# Antibody mutations at an acidic loop of calmodulin

A lone cysteine, set in a loop rich in aspartates, marked the site on calmodulin where this antibody Fv was modeled. The heavy chain faced the acidic loop, while the light chain lay mostly against the neighboring helices.

Calmodulin: MADQLTDEQISEFKEAFSLFDKDGDGCITTKELGTVMRSLGQNPTEAELQDMINEVDADGNGTIDFPEFLNLMARKMKDTDSEEELKEAFRVFDKDQNGFISAAELRHVMTNLGEKLTDEEVDEMIREADVDGDGQINYDEFVKVMMAK

Starting antibody: VH: EVQLLESGGGLVQPGGSLRLSCAASGFDFDDYAMSWVRQAPGKGLEWVSSISRSKERTYYADSVKGRFTISRDNSKNTLYLQMNSLRAEDTAVYYCARNGPTEVGDSPLMLVWGQGTTVTVSS VL: QAVLTQPASLSASPGASASLTCTLRSGVSVGINYIYWYQQKPGSPPQYLLYYMSDSDKQQGSGVPSRFSGSKDASANAGILLISGLQSEDEADYYCMIAYSKRAVFGGGTKLTVL

The two are predicted to dock like this:
């Protein structure tokens, strides 16, 4: 996972991390995690930040060292790449380029991506995403719901 | 020239206490995190404890947690290790070490070592 | 389950090369870890040699000869210290170190014998 980061990415992350390692012990605080990530162009939610903190701060020290930070960034970058790949697949069917596709087109893309979801699972996801009930799905929001599970 | 000079080692009985000191010179002491690393006779290196430059964060190896206390006095450029409830397995040479600088591009774990002070825990 | 594993000893001839390995345990990736190397001669404190993260992020310690170099073997999940052109003064104990769970962790050390 973390070995998918380029040397340029690791260098950029080291520079940002080092600016927040105010105590010089190779660590940042868990309170600083969001700020460091945002300085690197990421926009984690508070739920995402808490999950990351729980993963790396099992003993409750309130700190994150650089290898732990790199591992968190690698996963976040991989999730972002997966999100963009899904959005591109849906975009093929967005003829009007308005961010919406039909429920039938959404199901077609889900099938072509090799997802092994049952028809009932797809229908439930579509029903949840089609807030207005007009058969048009905001696929940016749909992808976010998919990736959150 | 960076210099780290440890003192306070000696012979002590099990259950006893010692306080190690490390006098630092040749660099801006309060800009650096500091560590203690020990080496038992004929054995490898074992990290013992570290302290951040602000003193707000301290770290301990499980083998010494609750018995040892790291501290620093930045006005005196001195690092300390208070060792209580000493055991025979605490017998070692204790090294003071400066962690690497916090500047961009540098690694905080590039240790600069002192000469060591010997602690012997024996009846 | 040691975090870092080093062979206890290694022998090599003067003028040859020695490749010292530092293997990280399963679940600890060499790719995200700075690998620090220290040399210790009998009766002396350890001395910092170098760190290696990547070819673009590495550092040679002050006064350390260029014949000492670091690398990584991703397939073995290991850091590597290469000493080329071995000299008798290279006979020493060698330790690797990483940051792990906010702490410093040393390998068990390799005794390098030159002869």
């Amino acid at each position: 996972m973390a070995d998918q980061l380029t040397d340029e990415q690791i260098s950029e992350f080291k520079e940002a991390f080092s600016l927040f390692d105010k105590d010089g012990d190779g660590c940042i605080t868990t309170k600083e995690l969001g700020t460091v990530m945002r300085s690197l162009g990421q926009n984690p939610t508070e739920a995402e930040l808490q999950d990351m903190i729980n993963e790396v701060d099992a003993d409750g020290n309130g700190t994150i060292d650089f290898p732990e930070f790199l591992n968190l960034m690698a996963r976040k970058m991989k999730d972002t790449d997966s999100e963009e790949e899904l959005k591109e697949a849906f975009r093929v069917f967005d003829k009007d380029q308005n961010g919406f596709i039909s429920a039938a087109e959404l199901r077609h893309v889900m099938t072509n991506l090799g997802e092994k979801l049952t028809d009932e699972e797809v229908d439930e996801m579509i029903r949840e995403a089609d807030v207005d009930g007009d058969g048009q799905i905001n696929y940016d929001e749909f992808v976010k719901v998919m990736m959150a599970k | 020239e960076v210099q780290l000079l440890e003192s306070g080692g000696g012979l002590v009985q099990p259950g006893g206490s010692l306080r190690l000191s490390c006098a630092a010179s040749g660099f801006d002491f309060d800009d650096y995190a500091m560590s203690w690393v020990r080496q038992a006779p004929g054995k490898g290196l074992e990290w013992v404890s570290s302290i951040s430059r602000s003193k707000e964060r301290t770290y301990y190896a499980d083998s010494v947690k609750g018995r040892f206390t790291i501290s620093r006095d930045n006005s005196k450029n001195t690092l300390y290790l208070q060792m209580n409830s000493l055991r025979a397995e605490d017998t070692a040479v204790y090294y003071c070490a400066r962690n690497g600088p916090t500047e961009v591009g540098d690694s905080p774990l590039m240790l600069v070592w002192g000469q060591g002070t010997t602690v012997t825990v024996s009846s | 389950q040691a975090v870092l594993t080093q062979p206890a000893s290694l022998s090599a001839s003067p003028g040859a090369s020695a490749s010292l390995t530092c293997t990280l345990r399963s679940g600890v990736s060499v790719g995200i870890n700075y690998i620090y190397w220290y040399q210790q001669k009998p009766g002396s404190p350890p001395q910092y040699l170098l760190y290696y993260m990547s070819d673009s992020d590495k550092q040679q310690g002050s006064g350390v000869p260029s014949r000492f170099s670091g690398s990584k073997d991703a397939s073995a999940n290991a850091g590597i210290l290469l000493i080329s052109g071995l000299q008798s003064e290279d006979e020493a104990d060698y330790y690797c170190m990483i940051a792990y769970s906010k702490r410093a962790v040393f390998g068990g050390g390799t005794k390098l014998t030159v002869l």

Every structure here was computed, and every verdict on binding was a prediction from the modeled interface rather than a measurement. Antibody residues are labeled heavy or light and numbered sequentially along each chain; all others belong to calmodulin. Each design was compared with its parent, the best design up to that point.

## Design 1: light S54N

Light S54N, in CDR-L2, was predicted to be advantageous. The serine had only grazed target Asp7 on the first helix, whereas asparagine packed against it. A somewhat longer polar side chain probably closed the gap while remaining compatible with the carboxylate. This design became the parent.

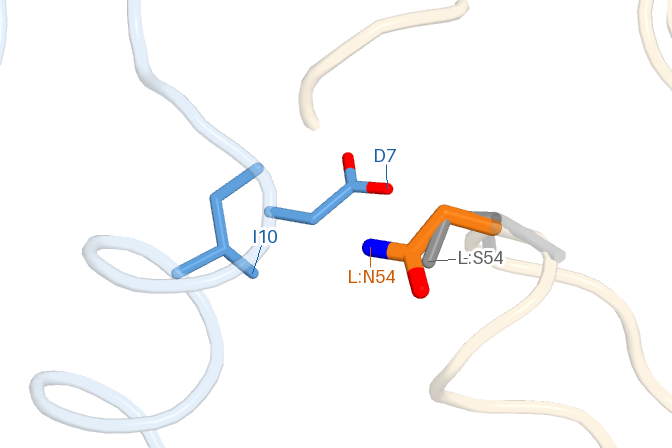
Light S54N beside target Asp7 and Ile10, with the old side chain in gray, the new one in orange and the target residues in blue. Throughout, dashed lines are the polar contacts of just the one model drawn; some don't hold up in repeat predictions, and the text doesn't count them.

## Design 2: heavy S52R

In CDR-H2, heavy S52R was also predicted to be advantageous. Serine had rested against target Asp23 and Asp25; arginine kept the Asp25 contact and hydrogen-bonded to that residue's backbone. Heavy Arg53 rearranged its hydrogen bonds, losing the one to target Lys22, and heavy Ala33 left Asp25, while heavy Val104 gained contact with Lys14 and Phe17.

A positive charge plausibly suited the acidic loop, although the new arginine formed no salt bridge. The mutation was carried forward.

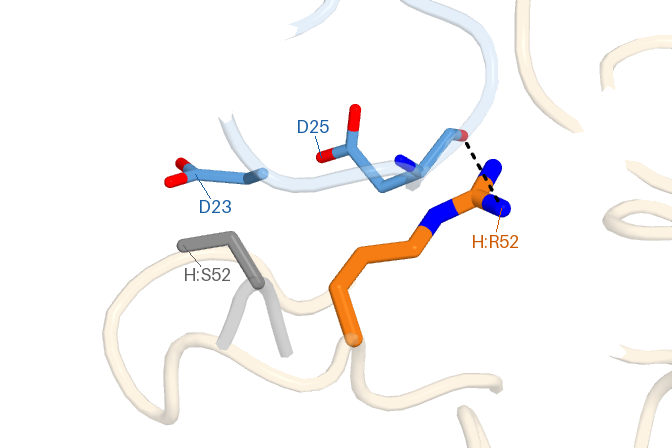
Heavy S52R with target Asp23 and Asp25.

## Design 3: heavy K55G

Heavy K55G was predicted to be severely damaging. This CDR-H2 lysine had made no consistent contact with calmodulin, yet without it the antibody could not be placed reliably on the target. The contacts did not explain the result, which may have reflected a change in the shape or flexibility of the antibody loop. The parent was kept.

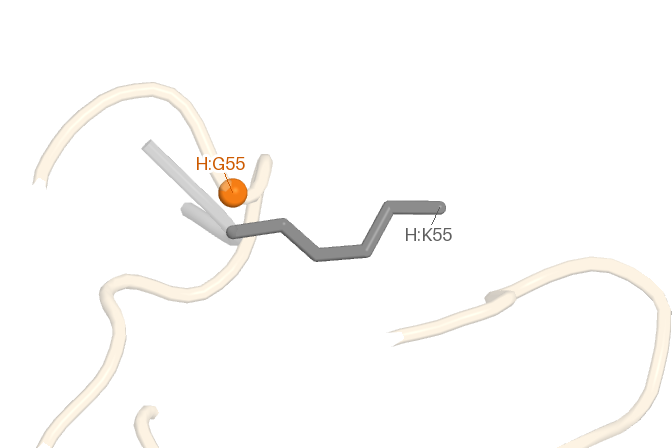
Heavy K55G, with no target residue near enough to be drawn.

## Design 4: heavy R52S/K55G

The combination heavy R52S/K55G was predicted to be advantageous. The restored serine hydrogen-bonded to target Asp23 and packed against Asp23 and Asp25, while the glycine only brushed Asp23. Heavy Arg53 recovered its original bonds to the backbone of Lys22 and Asp23, and heavy Val104 gave up Lys14 and Phe17.

This design differed from design 1 only by heavy K55G, so the glycine appeared helpful alongside heavy Ser52, although it had been harmful alongside heavy Arg52. Glycine permits unusual backbone angles, and perhaps favored a turn that accommodated only the smaller residue. The double mutant became the parent.

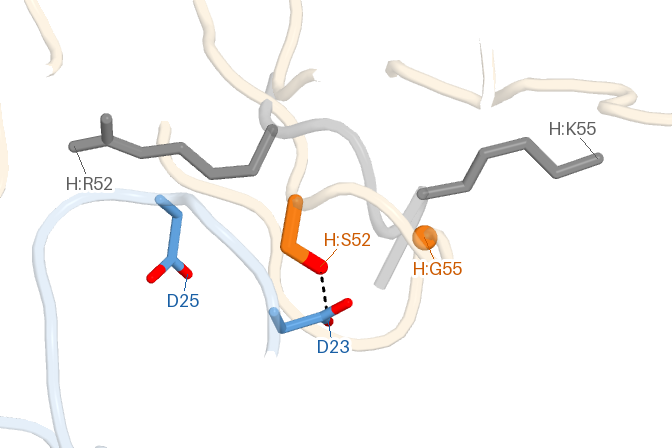
Heavy R52S/K55G next to target Asp23 and Asp25.

## Design 5: light G31N/Y51D

Light G31N/Y51D was predicted to be tolerated, with no clear change. In CDR-L1, the new asparagine exchanged a faint contact with target Asp3 for equally faint ones with Gln4 and Ile10. In the framework, aspartate lost the hydrogen bond that light Tyr51 had made to target Lys14. Light Asn33 meanwhile settled against Pro67. The lost bond was apparently either dispensable or compensated, and neither mutation was retained.

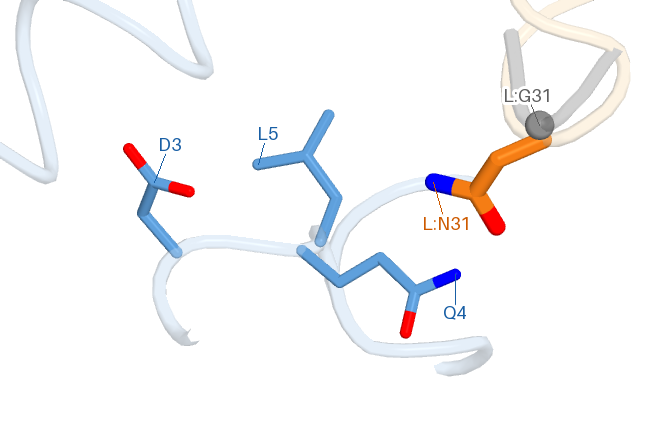
Light G31N near target Asp3, Gln4 and Leu5.

## Design 6: light G31N

On its own, light G31N was again predicted to be neutral. The asparagine skimmed target Gln4 and Ile10 as before, consistent with a position at the rim of the interface. Since the outcome was similar with or without light Y51D, that mutation probably had little effect either. The parent stayed the same.

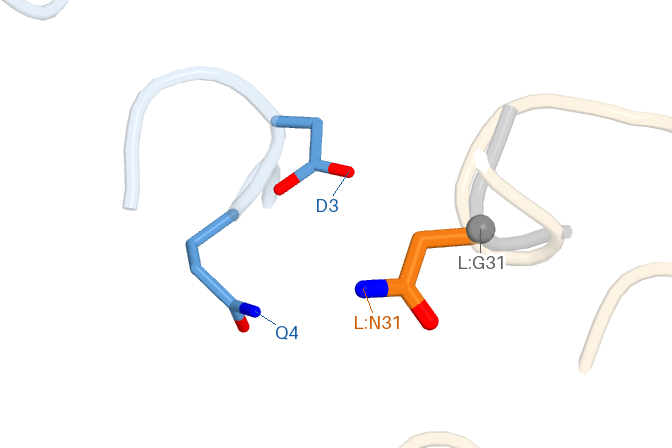
Light G31N with target Asp3 and Gln4.

## Design 7: light I32R/Y100R

The prediction for light I32R/Y100R was that it would be strongly damaging. Light Ile32 in CDR-L1 had packed against target Leu70 and Asn71, and light Tyr100 in CDR-L3 had lightly touched Asp65. With both arginines present, no reliable arrangement of the complex emerged. Placing a charge against a leucine could have been costly, but neither mutation was tested alone. Both were dropped.

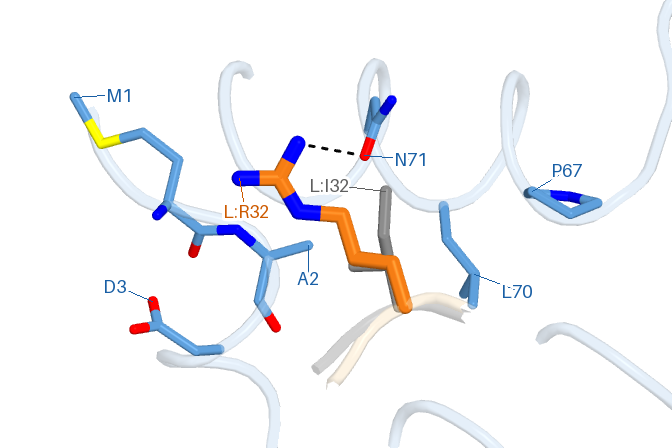
Light I32R among target Ala2, Asp3, Pro67, Leu70 and Asn71.

## Design 8: heavy G55N

Heavy G55N was predicted to be damaging. The asparagine found no lasting partner, and both heavy Ser52 and heavy Ser54 lost their hydrogen bonds to target Asp23. Heavy Arg57 gained a salt bridge to that aspartate, which evidently did not make up the difference.

Heavy position 55 thus seemed to act through its neighbors, with glycine letting the serines align on the carboxylate. The parent kept its glycine.

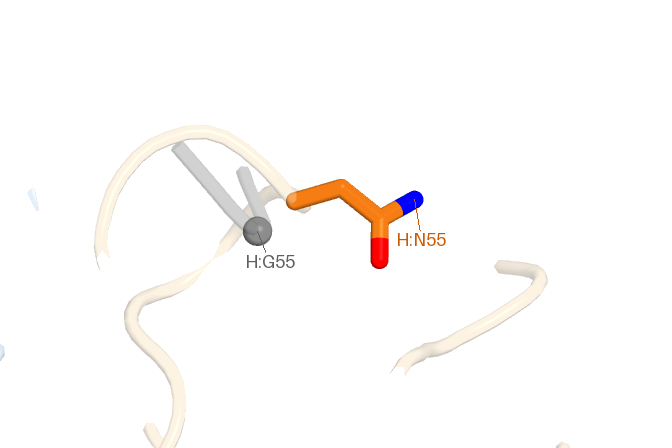
Heavy G55N, with no calmodulin residue close enough to appear.

## Design 9: light M53F

In CDR-L2, light M53F was predicted to be damaging. Phenylalanine preserved methionine's contact with target Ile10 and also reached Leu70. However, light Asn54 lost its packing with Asp7, light Ile32 with Asn71, and light Ala99 with Pro67. The rigid ring may have propped the surfaces apart where flexible methionine could adapt to them. The mutation was not kept.

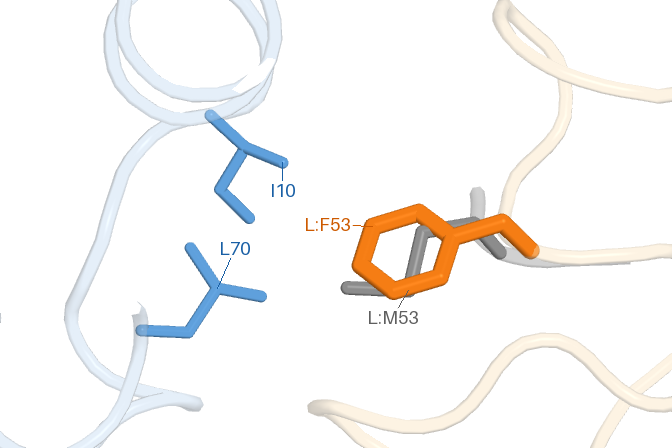
Light M53F beside target Ile10 and Leu70.

## Design 10: light I32L

Light I32L was predicted to be tolerated, without a gain. Leucine held the same contacts with target Leu70 and Asn71 and added Leu5. The two side chains share their size and hydrophobic character, which probably mattered more here than where they branch. Isoleucine remained in the parent.

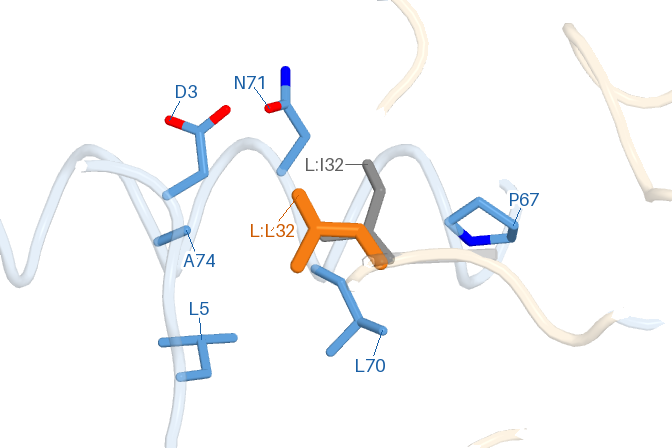
Light I32L with target residues including Leu5, Pro67, Leu70 and Asn71.

## Design 11: heavy S54H/R57Q

Heavy S54H/R57Q was predicted to be highly damaging. Heavy Ser54 had hydrogen-bonded to target Asp23 through both backbone and side chain. Heavy Arg57 had formed a salt bridge with Asp25, bonded to the backbone of Cys27 and packed against Thr63. Histidine and glutamine managed only glancing contacts, while heavy Glu56 came up against the like-charged Asp23.

The pair stripped hydrogen bonds and a complementary charge from the acidic loop, a likely cause of the decline, though each mutation's share was unresolved. The parent was unchanged.

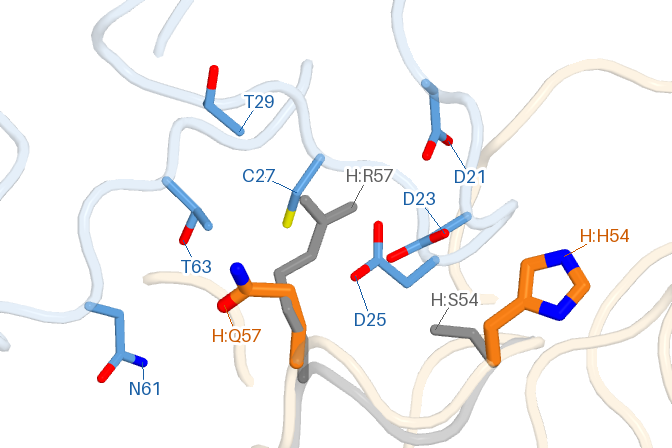
Heavy S54H/R57Q with target residues including Asp21, Asp23, Asp25, Cys27 and Thr63.

## Design 12: light N33Y/D57E

Light N33Y/D57E was predicted to be tolerated, leaving the design about level with its parent. Tyrosine turned a marginal contact with target Pro67 into proper packing, as aromatic rings often do with proline. Glutamate, despite keeping the negative charge, lost the salt bridge to Lys14 and merely grazed Ser11; light Ala99 also lost Pro67. Gains and losses may have canceled, or all may have been small. Neither mutation was carried forward.

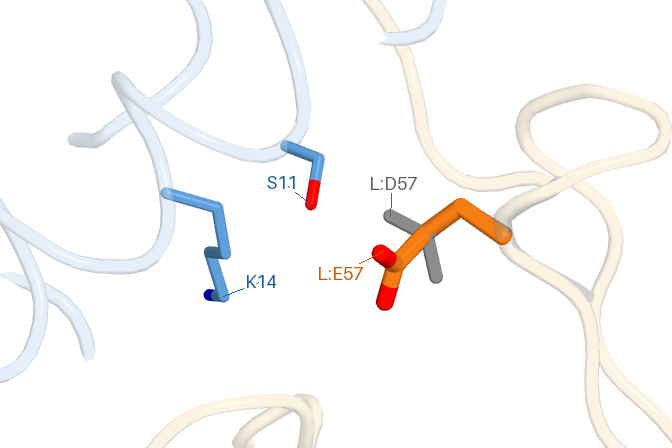
Light D57E near target Ser11 and Lys14.

## Design 13: heavy S107G/P108F

In CDR-H3, heavy S107G/P108F was predicted to be advantageous. Proline had packed only against target Gly26, whereas phenylalanine spread across Gly26, Cys27 and Asp65. The new glycine brushed Asp25 and Gly26, where serine had made no stable contact. Elsewhere, heavy Arg57 gained a salt bridge to Asp21, the backbone of heavy Glu103 bonded to Lys14, and heavy Asp106 packed against Phe66.

The target's glycine and cysteine plausibly offered an accessible surface for a flat ring, and a more flexible CDR-H3 may have helped it settle there. The credit belonged to the pair, and this design became the parent.

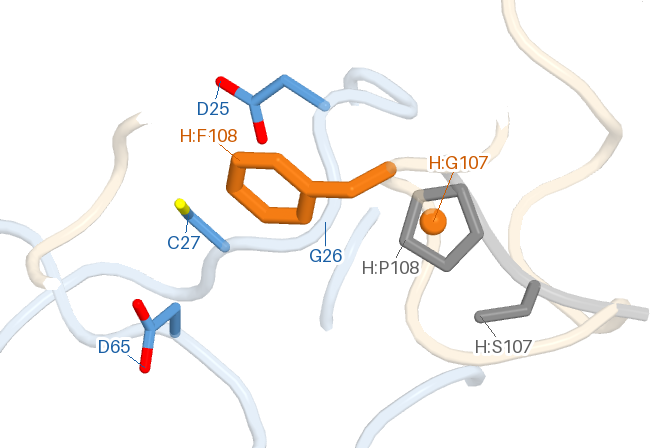
Heavy S107G/P108F beside target Asp25, Gly26, Cys27 and Asp65.

## Design 14: heavy F108L/light D57I

Together, heavy F108L/light D57I were predicted to be damaging. Leucine sustained none of the ring's contacts, and isoleucine traded the salt bridge with target Lys14 for packing against Ile10 and Ser11. The links from heavy Arg57 to Asp21 and heavy Glu103 to Lys14 disappeared, although heavy Thr102 gained a hydrogen bond to Ser18 and light Ser56 to Asp7.

Losing the Lys14 salt bridge had been tolerated in design 12, which pointed tentatively to the missing ring, but neither design isolated a mutation. The parent was retained.

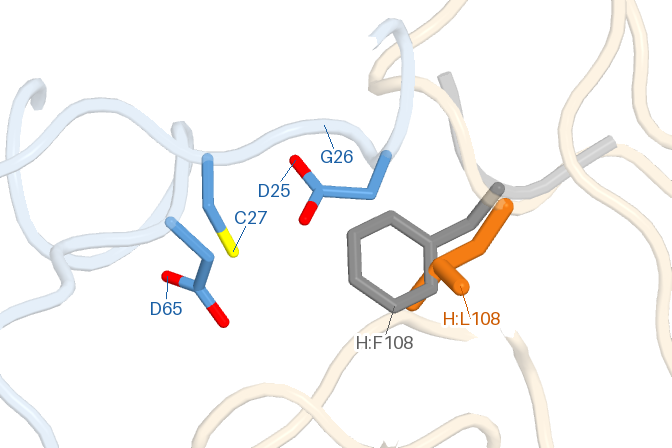
Heavy F108L with target Asp25, Gly26, Cys27 and Asp65.

## Design 15: light I32L

Repeated on the newer parent, light I32L was predicted to be neutral once more. Isoleucine here touched target Ala2, Pro67, Leu70 and Asn71. Leucine kept only Leu70 and Asn71, and light Asn33 slipped off Pro67. The preserved patch therefore seemed to be what mattered most at this position. The mutation was not adopted.

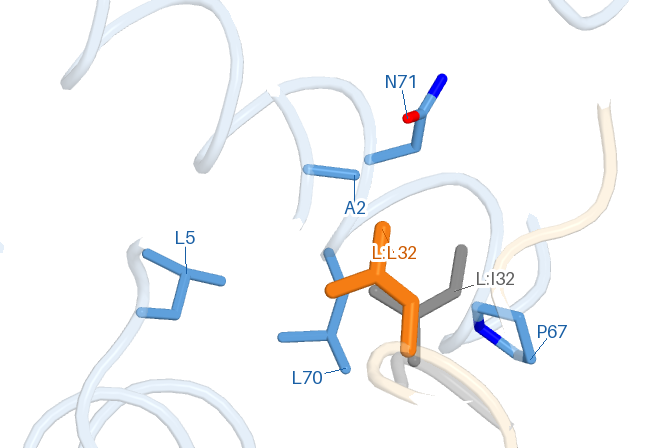
Light I32L among target Ala2, Leu5, Pro67, Leu70 and Asn71.

## Design 16: light M53W

Light M53W was predicted to be severely damaging. Like phenylalanine, tryptophan added target Leu70 to the existing Ile10 contact while light Asn54 lost Asp7. Light Asn33 also lost Pro67, though light Tyr34 gained a hydrogen bond to Lys14. The larger ring carried the larger penalty, albeit on a different parent, supporting the inference that space here was limited. Methionine stayed.

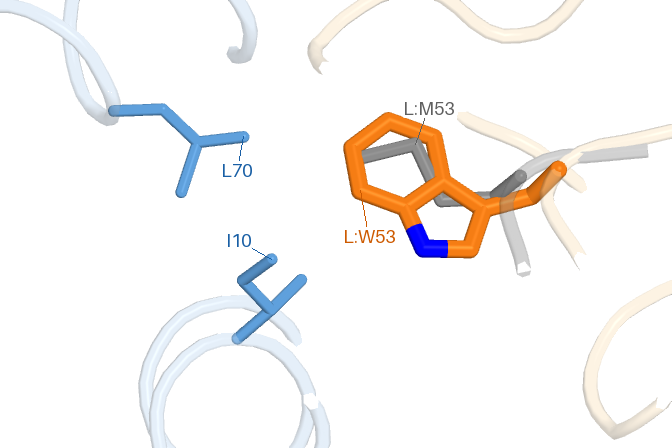
Light M53W next to target Ile10 and Leu70.

## The resulting antibody

Design 13 was the best overall, with a confidently modeled interface and far better predicted binding than the start. It carried light S54N and heavy K55G/S107G/P108F.

Final antibody: VH: EVQLLESGGGLVQPGGSLRLSCAASGFDFDDYAMSWVRQAPGKGLEWVSSISRSGERTYYADSVKGRFTISRDNSKNTLYLQMNSLRAEDTAVYYCARNGPTEVGDGFLMLVWGQGTTVTVSS VL: QAVLTQPASLSASPGASASLTCTLRSGVSVGINYIYWYQQKPGSPPQYLLYYMNDSDKQQGSGVPSRFSGSKDASANAGILLISGLQSEDEADYYCMIAYSKRAVFGGGTKLTVL

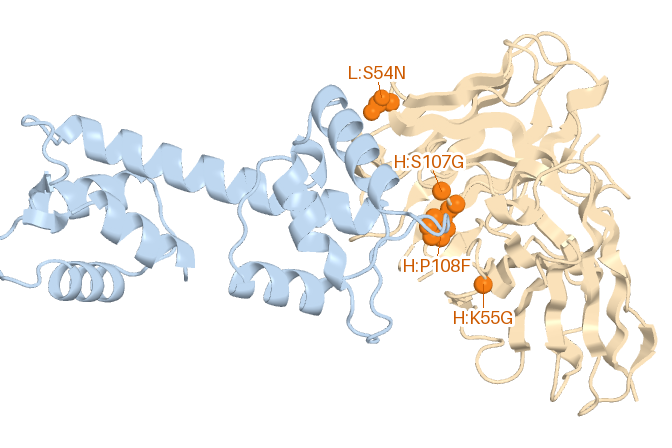
The whole final complex, with calmodulin in pale blue, the antibody in pale orange and the side chains that differ from the start as orange spheres.

## What this site wanted from a binder

At the acidic loop, the predictions favored hydrogen-bond donors and a well-placed positive charge: small heavy Ser52 and Ser54 at target Asp23, heavy Arg57 at Asp21 and Asp25, and glycine at heavy 55 provided heavy 52 was serine. Beside Cys27, they favored an aromatic ring at heavy 108 paired with glycine at heavy 107. Heavy Arg53, heavy Tyr59 and light Lys102 also made substantial modeled contacts but were never varied.

Along the helices, the predictions favored isoleucine or leucine at light 32, flexible methionine at light 53 and asparagine at light 54. They argued against aromatic rings at light 53, heavy Arg52 combined with heavy Gly55, paired arginines at light 32 and 100, and changes that stripped the serines' hydrogen bonds from target Asp23.